# A nanobody against Peptidase E, side chain by side chain

Let us begin with an isoleucine. It sits in a loop of our target, Peptidase E from Shewanella sp., with prolines close by on either side and an aspartate just upstream. What should a nanobody offer such a surface?

Every structure and binding effect we discuss is a computed prediction, and none has been measured.

Here is the target: MTVNALLLSSSRVGDTPYLSHAIPFIKPLTTNAQKWIFIPYAGVSMSYDTYLASVVAGLSELRLDISGIHQHPDPRQAIKDADGILIGGGNTFHLLHELYKYDLVHLIREEVMNGKPYIGWSAGSNVSGLSIRTTNDMPIIEPPSFTALNIVPFQLNPHYSNYRAPGHNGETRAQRLLEFTRVDPITPVVGIVEGSALWRQGETLSLLGDNPAYLFCGEQQEIPIPVGSDLSHLLK

And here is the starting nanobody: EVQLVESGGGLVQPGRSLTLSCAASGFTSRIYSAGWYRQAPGKQRELVAAIIGELLIYADSVKGRFTISRDNAKNSIYLQMNSLRPEDTALYYCAAVTKYTPEKYWGQGTQVTVSS

The predicted pose of the binder on its target:
Amino acid sequence: MTVNALLLSSSRVGDTPYLSHAIPFIKPLTTNAQKWIFIPYAGVSMSYDTYLASVVAGLSELRLDISGIHQHPDPRQAIKDADGILIGGGNTFHLLHELYKYDLVHLIREEVMNGKPYIGWSAGSNVSGLSIRTTNDMPIIEPPSFTALNIVPFQLNPHYSNYRAPGHNGETRAQRLLEFTRVDPITPVVGIVEGSALWRQGETLSLLGDNPAYLFCGEQQEIPIPVGSDLSHLLK
Amino acid sequence: EVQLVESGGGLVQPGRSLTLSCAASGFTSRIYSAGWYRQAPGKQRELVAAIIGELLIYADSVKGRFTISRDNAKNSIYLQMNSLRPEDTALYYCAAVTKYTPEKYWGQGTQVTVSS
């Protein structure tokens, strides 16, 4: 009925254990959702079973029934049967490529927009926006489209940091995002730092975590979104 | 067929006002964000004003003089241009994005010429 989506920037903050910072944010979405399907397709550096084991361990405190979509003979039915959806980090291009391959993009959007809880981190948050055009990831594989899940009607940039190491000549994150907003100045980008999340509840959107987020629109760059902000106006 | 059609351009003296309209047709969902752009001869296209959800954005050169608005019932976007200057002379066109699609739609443009 009501959209319930948690869009985490990262799986870790500094040296914290895997997913540990996110437990307080995840818990409210699990109240009436025991059976979760994990989508590991962003994971290219490990087996899907190894990735699933890490997620199960990281969320063990919540005592959820988590299975990997790769363990099911019919991935579409696995999504329909689950109480909630988890999508993990890794390479966003590979993630989206596999979502199209198994015809899951429209299905996940339908399920989430009808009230199935969604939790994504890193690449899993990146695919929740309008498109993957503002991912940090290398385009190691070509999906049939950059169009993503559209759980929110704007672009996301997870792991946002505008730090420039002394002597580094490459562009900052803000400069790279400005390239996008110069090409498409009427589509906003929200940069979300590690440890922070966006939480959509119906038509309410909230910034979670202890750091500001950053808005990019047109020539406006790095507009701070204060801690605890209500971002619901970006849904309208 | 999705279309954006601009109107309201013309020749006007400095200090006067114009209202540009952008009529949208063929859209299956509500326009989420829209903007007015302009391009003078020999210059790059620039955003003039945008409406993104409820957020309004203006180029610094037009703040206080131009106002963007929309009428969701008519599926139309407007640009009120007051206190026009010769440097506002350009081809003005609108662009729009519907909710939940990344595709951006463009109009063909309407000429605004500000001269004495």

Numbering runs sequentially along each chain, without an antibody scheme. Each trial mutates the best design so far, the incumbent, and is compared with it.

## The binder's three loops

Trial 1 combines L55->M in CDR2 with A95->L and T101->M in CDR3, and it scores below the start. Neither design can be placed reliably on the target, so we have no contacts to explain why.

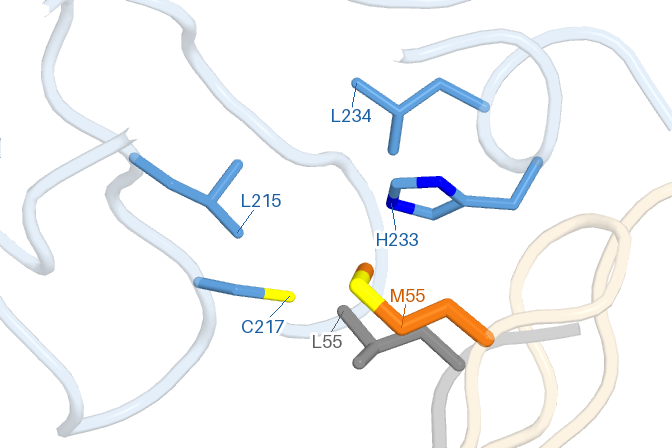
L55->M near target L215, C217, H233 and L234, with the old side chain gray, the new one orange and target residues blue. These views use one predicted model apiece and draw its polar contacts as dashes; only those that persist from model to model count as bonds in the text.

Trial 2 makes G35->M in CDR1, with V97->A and T101->W in CDR3. Predicted affinity decreases. Two side chains grow and one shrinks, but the binding geometry remains uncertain.

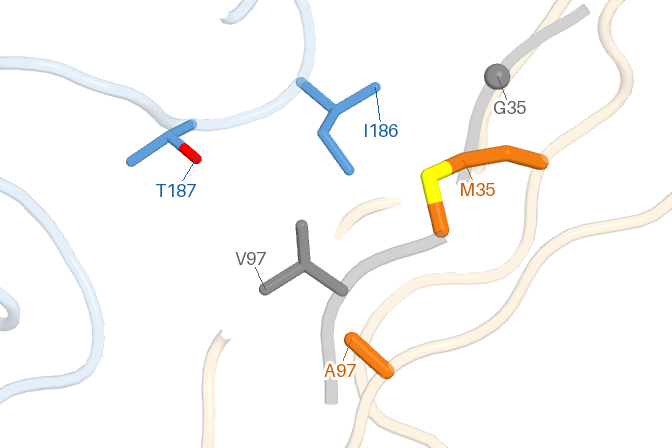
G35->M and V97->A, with target I186 and T187.

Trial 3 is a single CDR3 mutation, A96->Y, and it is computed to be unfavorable. Perhaps an aromatic ring is too large here, though we have no dependable complex to check.

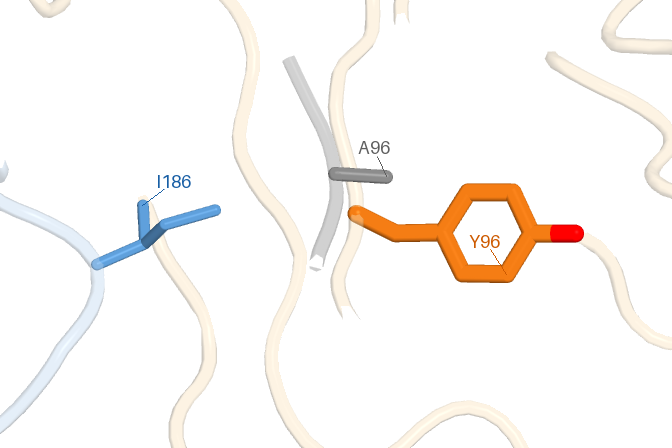
A96->Y, with target I186.

In trial 4, CDR3 receives T101->N, P102->E and K104->I, and the variant underperforms in silico. The loop becomes more negative and loses a stiffening proline, but its contacts are unknown. The start remains the incumbent.

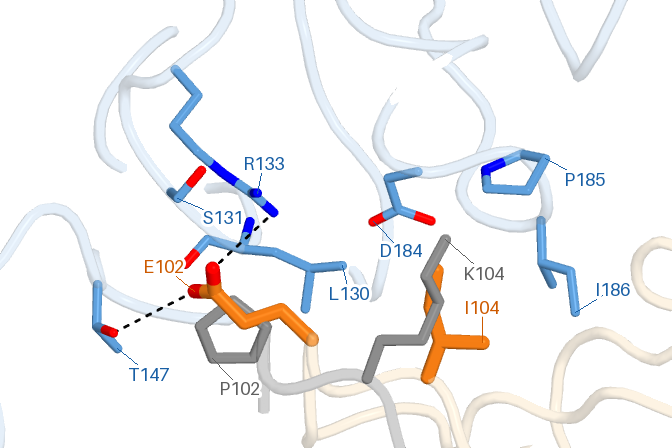
P102->E and K104->I, with target residues including L130, T147, D184 and I186.

## CDR2 and the target's C-terminal end

Trial 5 makes L55->I, and the modelled interaction gets stronger. We now have a credible complex, in which binder I55 rests against target H233. Isoleucine is the size of leucine but branches closer to the backbone, so the benefit probably comes from shape. We carry I55 forward.

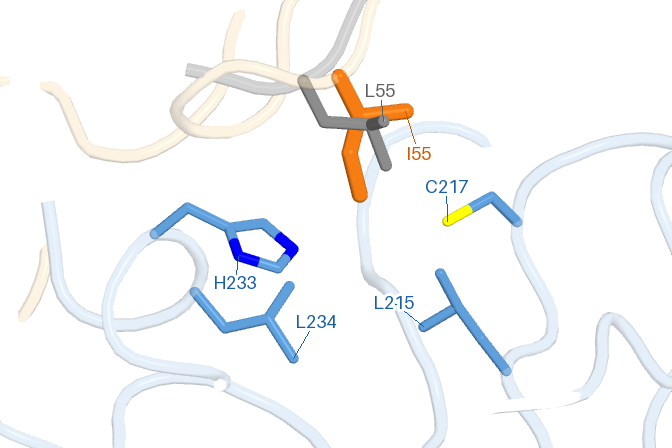
L55->I, with target L215, C217, H233 and L234.

Trial 6, G53->V, scores about level with the incumbent. The glycine only grazes target H233 and K236, whereas valine lies against K236, and binder R30 gains a hydrogen bond to that lysine's backbone. Meanwhile, binder Y32 leaves target K236 and binder I55 leaves target H233. Gains and losses seem to cancel, and the incumbent stays.

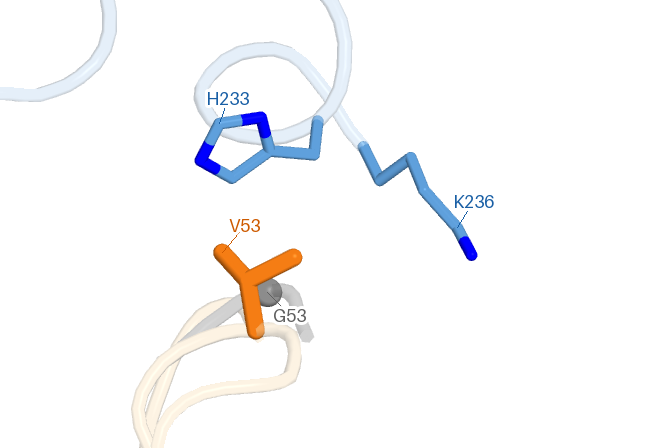
G53->V, with target H233 and K236.

## The CDR3 side of the interface

Trial 7 introduces K99->N, Y100->E and K104->N, and predicted affinity decreases. In the incumbent, binder K99 forms a salt bridge with target E203, binder K104 forms one with target D184, and the backbone of binder Y100 hydrogen-bonds to target N150. The variant has no reliable placement. Making the loop more negative near these acids may be costly, but we cannot separate the mutations.

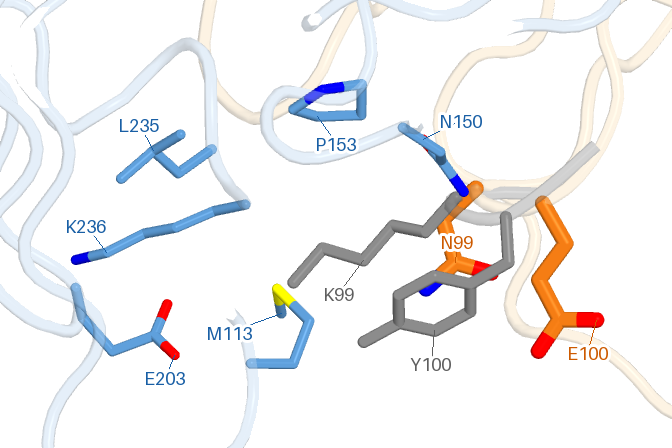
K99->N and Y100->E, with target residues including N150, P153, E203 and K236.

Trial 8 pairs S33->Y in CDR1 with V97->M in CDR3, and it scores far below the incumbent. Both original residues touch target I186, our opening isoleucine, and the serine also hydrogen-bonds to its backbone. With the larger side chains, no convincing complex emerges. Crowding of that target loop is a reasonable guess.

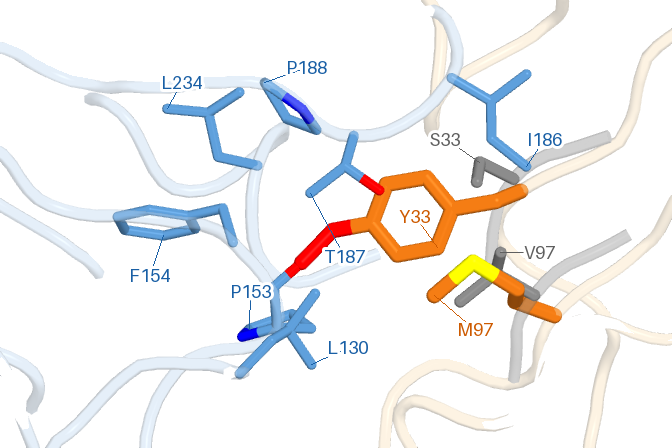
S33->Y and V97->M, with target residues including P153, I186, T187 and P188.

Trial 9 pairs V97->R with K99->L, and predicted affinity increases greatly. Where valine touched target I186, arginine reaches target L130 and hydrogen-bonds to T187 and the backbone of P153. Binder L99 keeps the lysine's contact with target P153 but gives up the rest, including the E203 salt bridge. Binder I52 also loses target C217.

Arginine's long stem and hydrogen-bonding tip seem suited to this partly nonpolar, partly polar patch, and leucine suits a proline ring. The credit belongs to the pair, and both enter the incumbent.

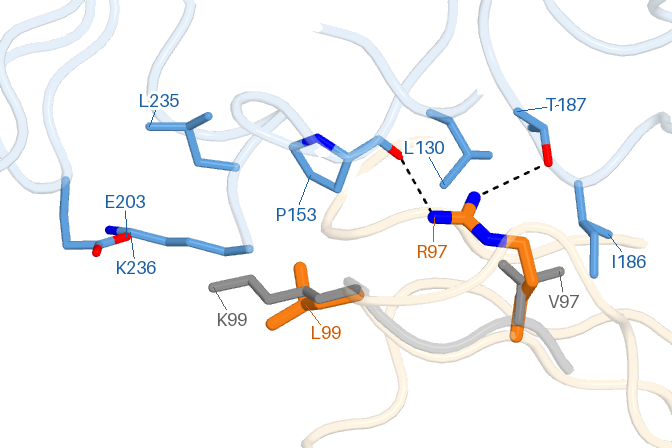
V97->R and K99->L, with target residues including L130, P153, T187 and E203.

## Where CDR1 and CDR2 meet the target

Trial 10 brings I52->V and G53->V in CDR2, plus T98->I in CDR3, and it outperforms the incumbent in silico. Binder V52 keeps target I186 and P188 and adds C217. Binder V53 settles against target H233 and L234, where glycine merely brushed K236. Binder position 98 has no persistent target contact before or after.

CDR3 also adjusts: among other exchanges, binder R97 trades its hydrogen bond to target P153 for a salt bridge with target D184. Remember that G53->V alone was neutral, so any benefit from it seems to depend on its surroundings. All three mutations go forward.

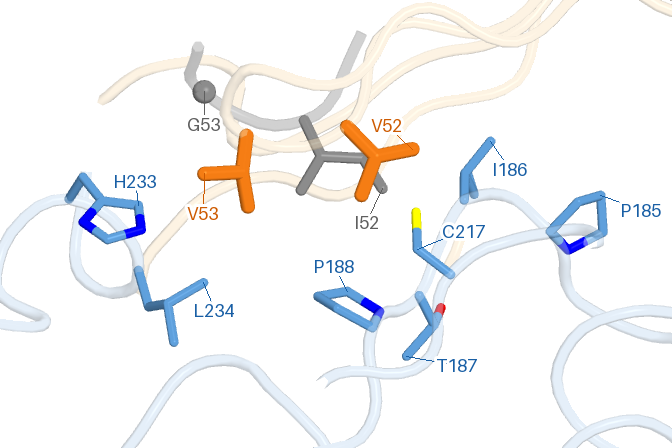
I52->V and G53->V, with target residues including I186, P188, C217, H233 and L234.

Trial 11 makes R30->K, S33->A and I55->L, and the modelled interaction gets weaker. Binder position 30 still touches target K236, and position 55, by now against target C217, keeps that contact. Alanine still meets target I186 but has no hydroxyl for its backbone, a plausible source of the loss. Farther off, binder P102 gains target N150 and binder Y100 loses target M113.

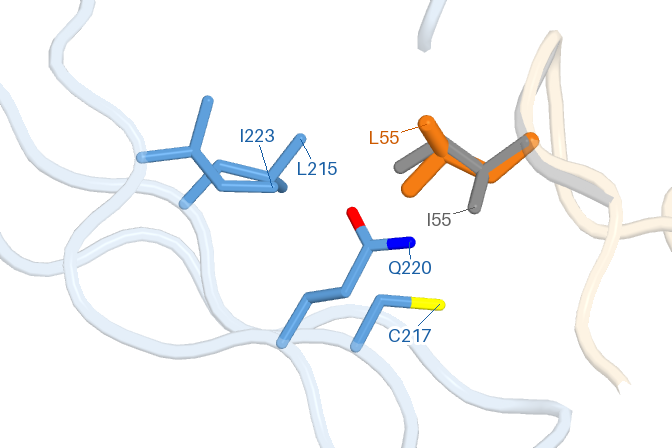
I55->L, with target L215, C217, Q220 and I223.

Trial 12 combines A34->M, V52->W and I57->Y, a set computed to be strongly unfavorable. In the incumbent, binder A34 skims target I186, binder V52 nestles among target I186, P188 and C217, and binder I57 also leans on C217. All three side chains grow, and the complex is no longer well defined. They probably demand more room than this surface offers.

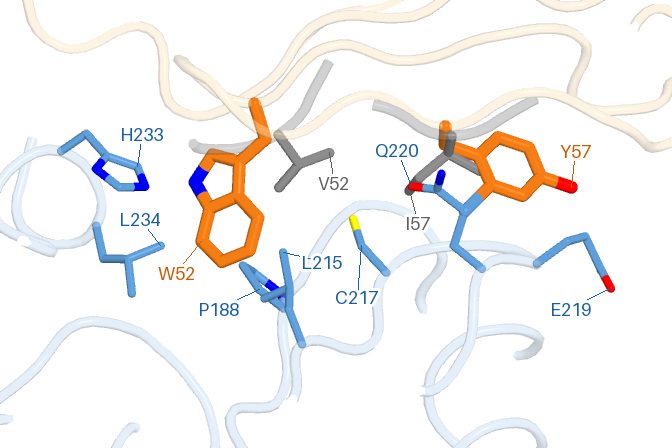
V52->W and I57->Y, with the old binder laid onto the new pose, near target residues including P188, C217 and H233.

With S33->Y and V52->L in trial 13, predicted affinity decreases sharply. Both original residues sit against target I186, and the variant's placement is too uncertain to read. Tyrosine at binder position 33 has now accompanied two large losses, which suggests a tight space, though it has never been tested alone.

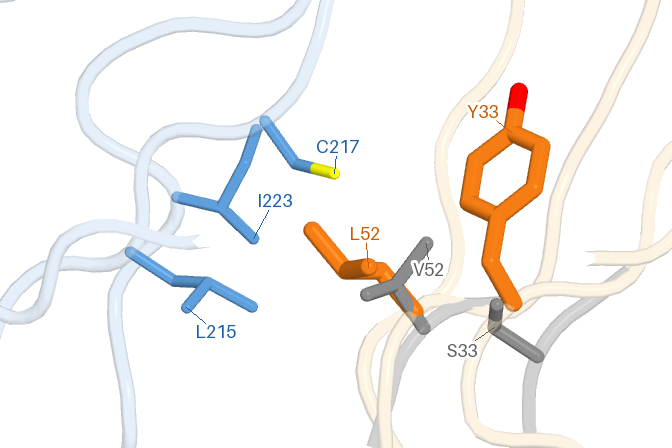
S33->Y and V52->L, with the old binder laid onto the new pose, near target L215, C217 and I223.

Trial 14 makes S33->A and I55->L, and it scores below the incumbent. Again the serine's hydrogen bond to target I186 disappears while leucine stays on target C217. Binder I57 loses C217, and new contacts, including a salt bridge from binder R30 to target E203, apparently fail to compensate. So this pair is costly even without R30->K. The missing hydroxyl, the altered branching or both may be responsible, and we keep S33 and I55.

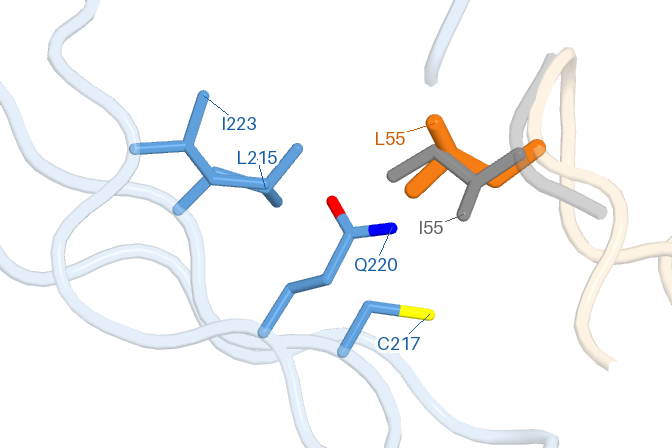
I55->L, shown beside target L215, C217, Q220 and I223.

## Around the edges of the site

Trial 15 makes R30->Q in CDR1, and predicted affinity is essentially unchanged. Arginine lies against target K236, while glutamine hardly reaches it, and binder L99 loses its contact there too. Packing on this flexible terminal lysine seems to count for little. The incumbent keeps R30.

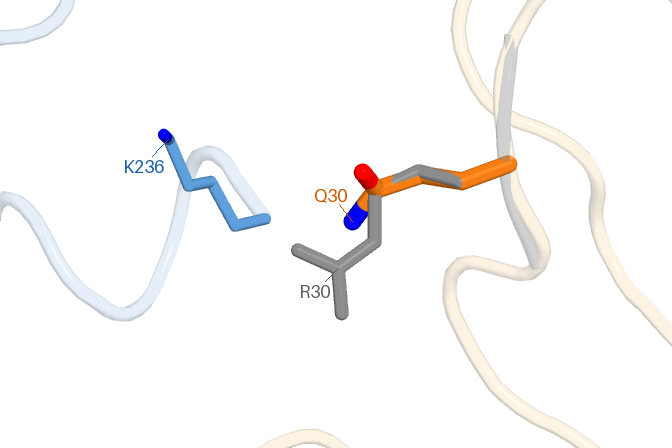
R30->Q, with target K236.

Trial 16, T101->N in CDR3, performs on a par with the incumbent in silico and is not retained. Either side chain makes only glancing contact with target L130 and N150. Elsewhere, backbone hydrogen bonds appear and some packing is lost. One small polar residue can apparently stand in for another here.

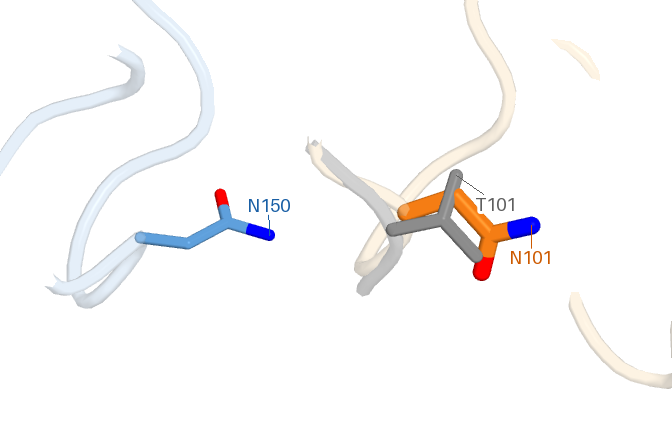
T101->N, with target N150.

Trial 17 combines A34->M with V53->G, and the modelled interaction gets much weaker. Methionine finds no lasting target contact, and glycine gives up the valine's packing on target H233 and L234. Binder L56 and I57 gain contacts with target Q220 and G218, while binder R97 loses its salt bridge to target D184 and its packing on L130 and T187. This suggests that the whole nanobody shifts, and either mutation could be the cause. Neither is kept.

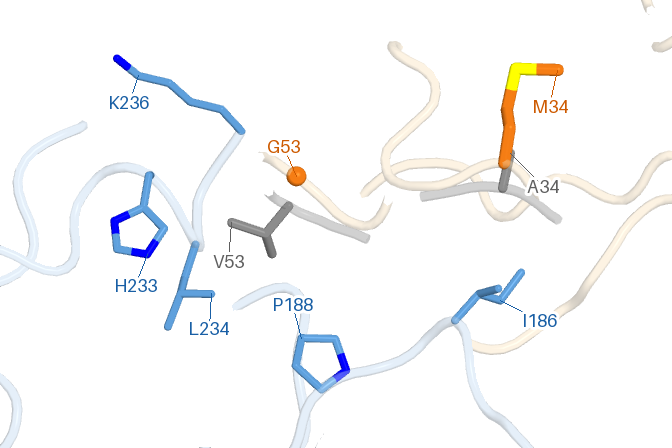
A34->M and V53->G, with target I186, P188, H233, L234 and K236.

## The whole interface

The best design is the one from trial 10, which scores far above the start. It carries I52->V, G53->V, L55->I, V97->R, T98->I and K99->L.

Here is its sequence: EVQLVESGGGLVQPGRSLTLSCAASGFTSRIYSAGWYRQAPGKQRELVAAIVVEILIYADSVKGRFTISRDNAKNSIYLQMNSLRPEDTALYYCAARILYTPEKYWGQGTQVTVSS

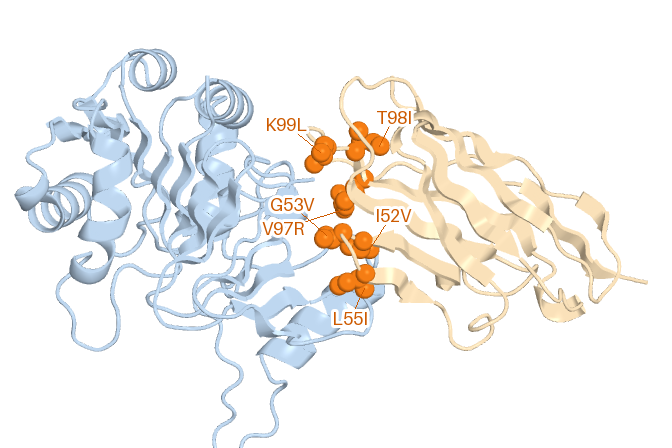
The final complex, with the target pale blue, the binder pale orange and side chains that differ from the start as orange spheres.

So what does this target want? Around its I186 loop, the predictions favor compact binder residues: serine at 33 to hydrogen-bond to the backbone, and valine at 52 to pack closely. Binder framework residues Y37 and L47 cover target P185 next door.

In CDR3, they favor arginine at 97 together with leucine at 99, and a retained lysine at 104. The positive side chains pair with target D184, while the leucine covers target P153. In CDR2, they favor branched nonpolar residues: binder V53 against target H233 and L234, and binder I55 and I57 against target C217. Only I55 has a predicted benefit shown in isolation. Binder positions 30 and 101 tolerate the polar replacements tested alone.

What the predictions disfavor, always in combined mutations, is bulk at binder positions 33, 34, 52 and 57, loss of the hydroxyl at 33, and a more negative CDR3. The preferred surface fits snugly around the target's isoleucine and offers positive charge to the aspartate nearby.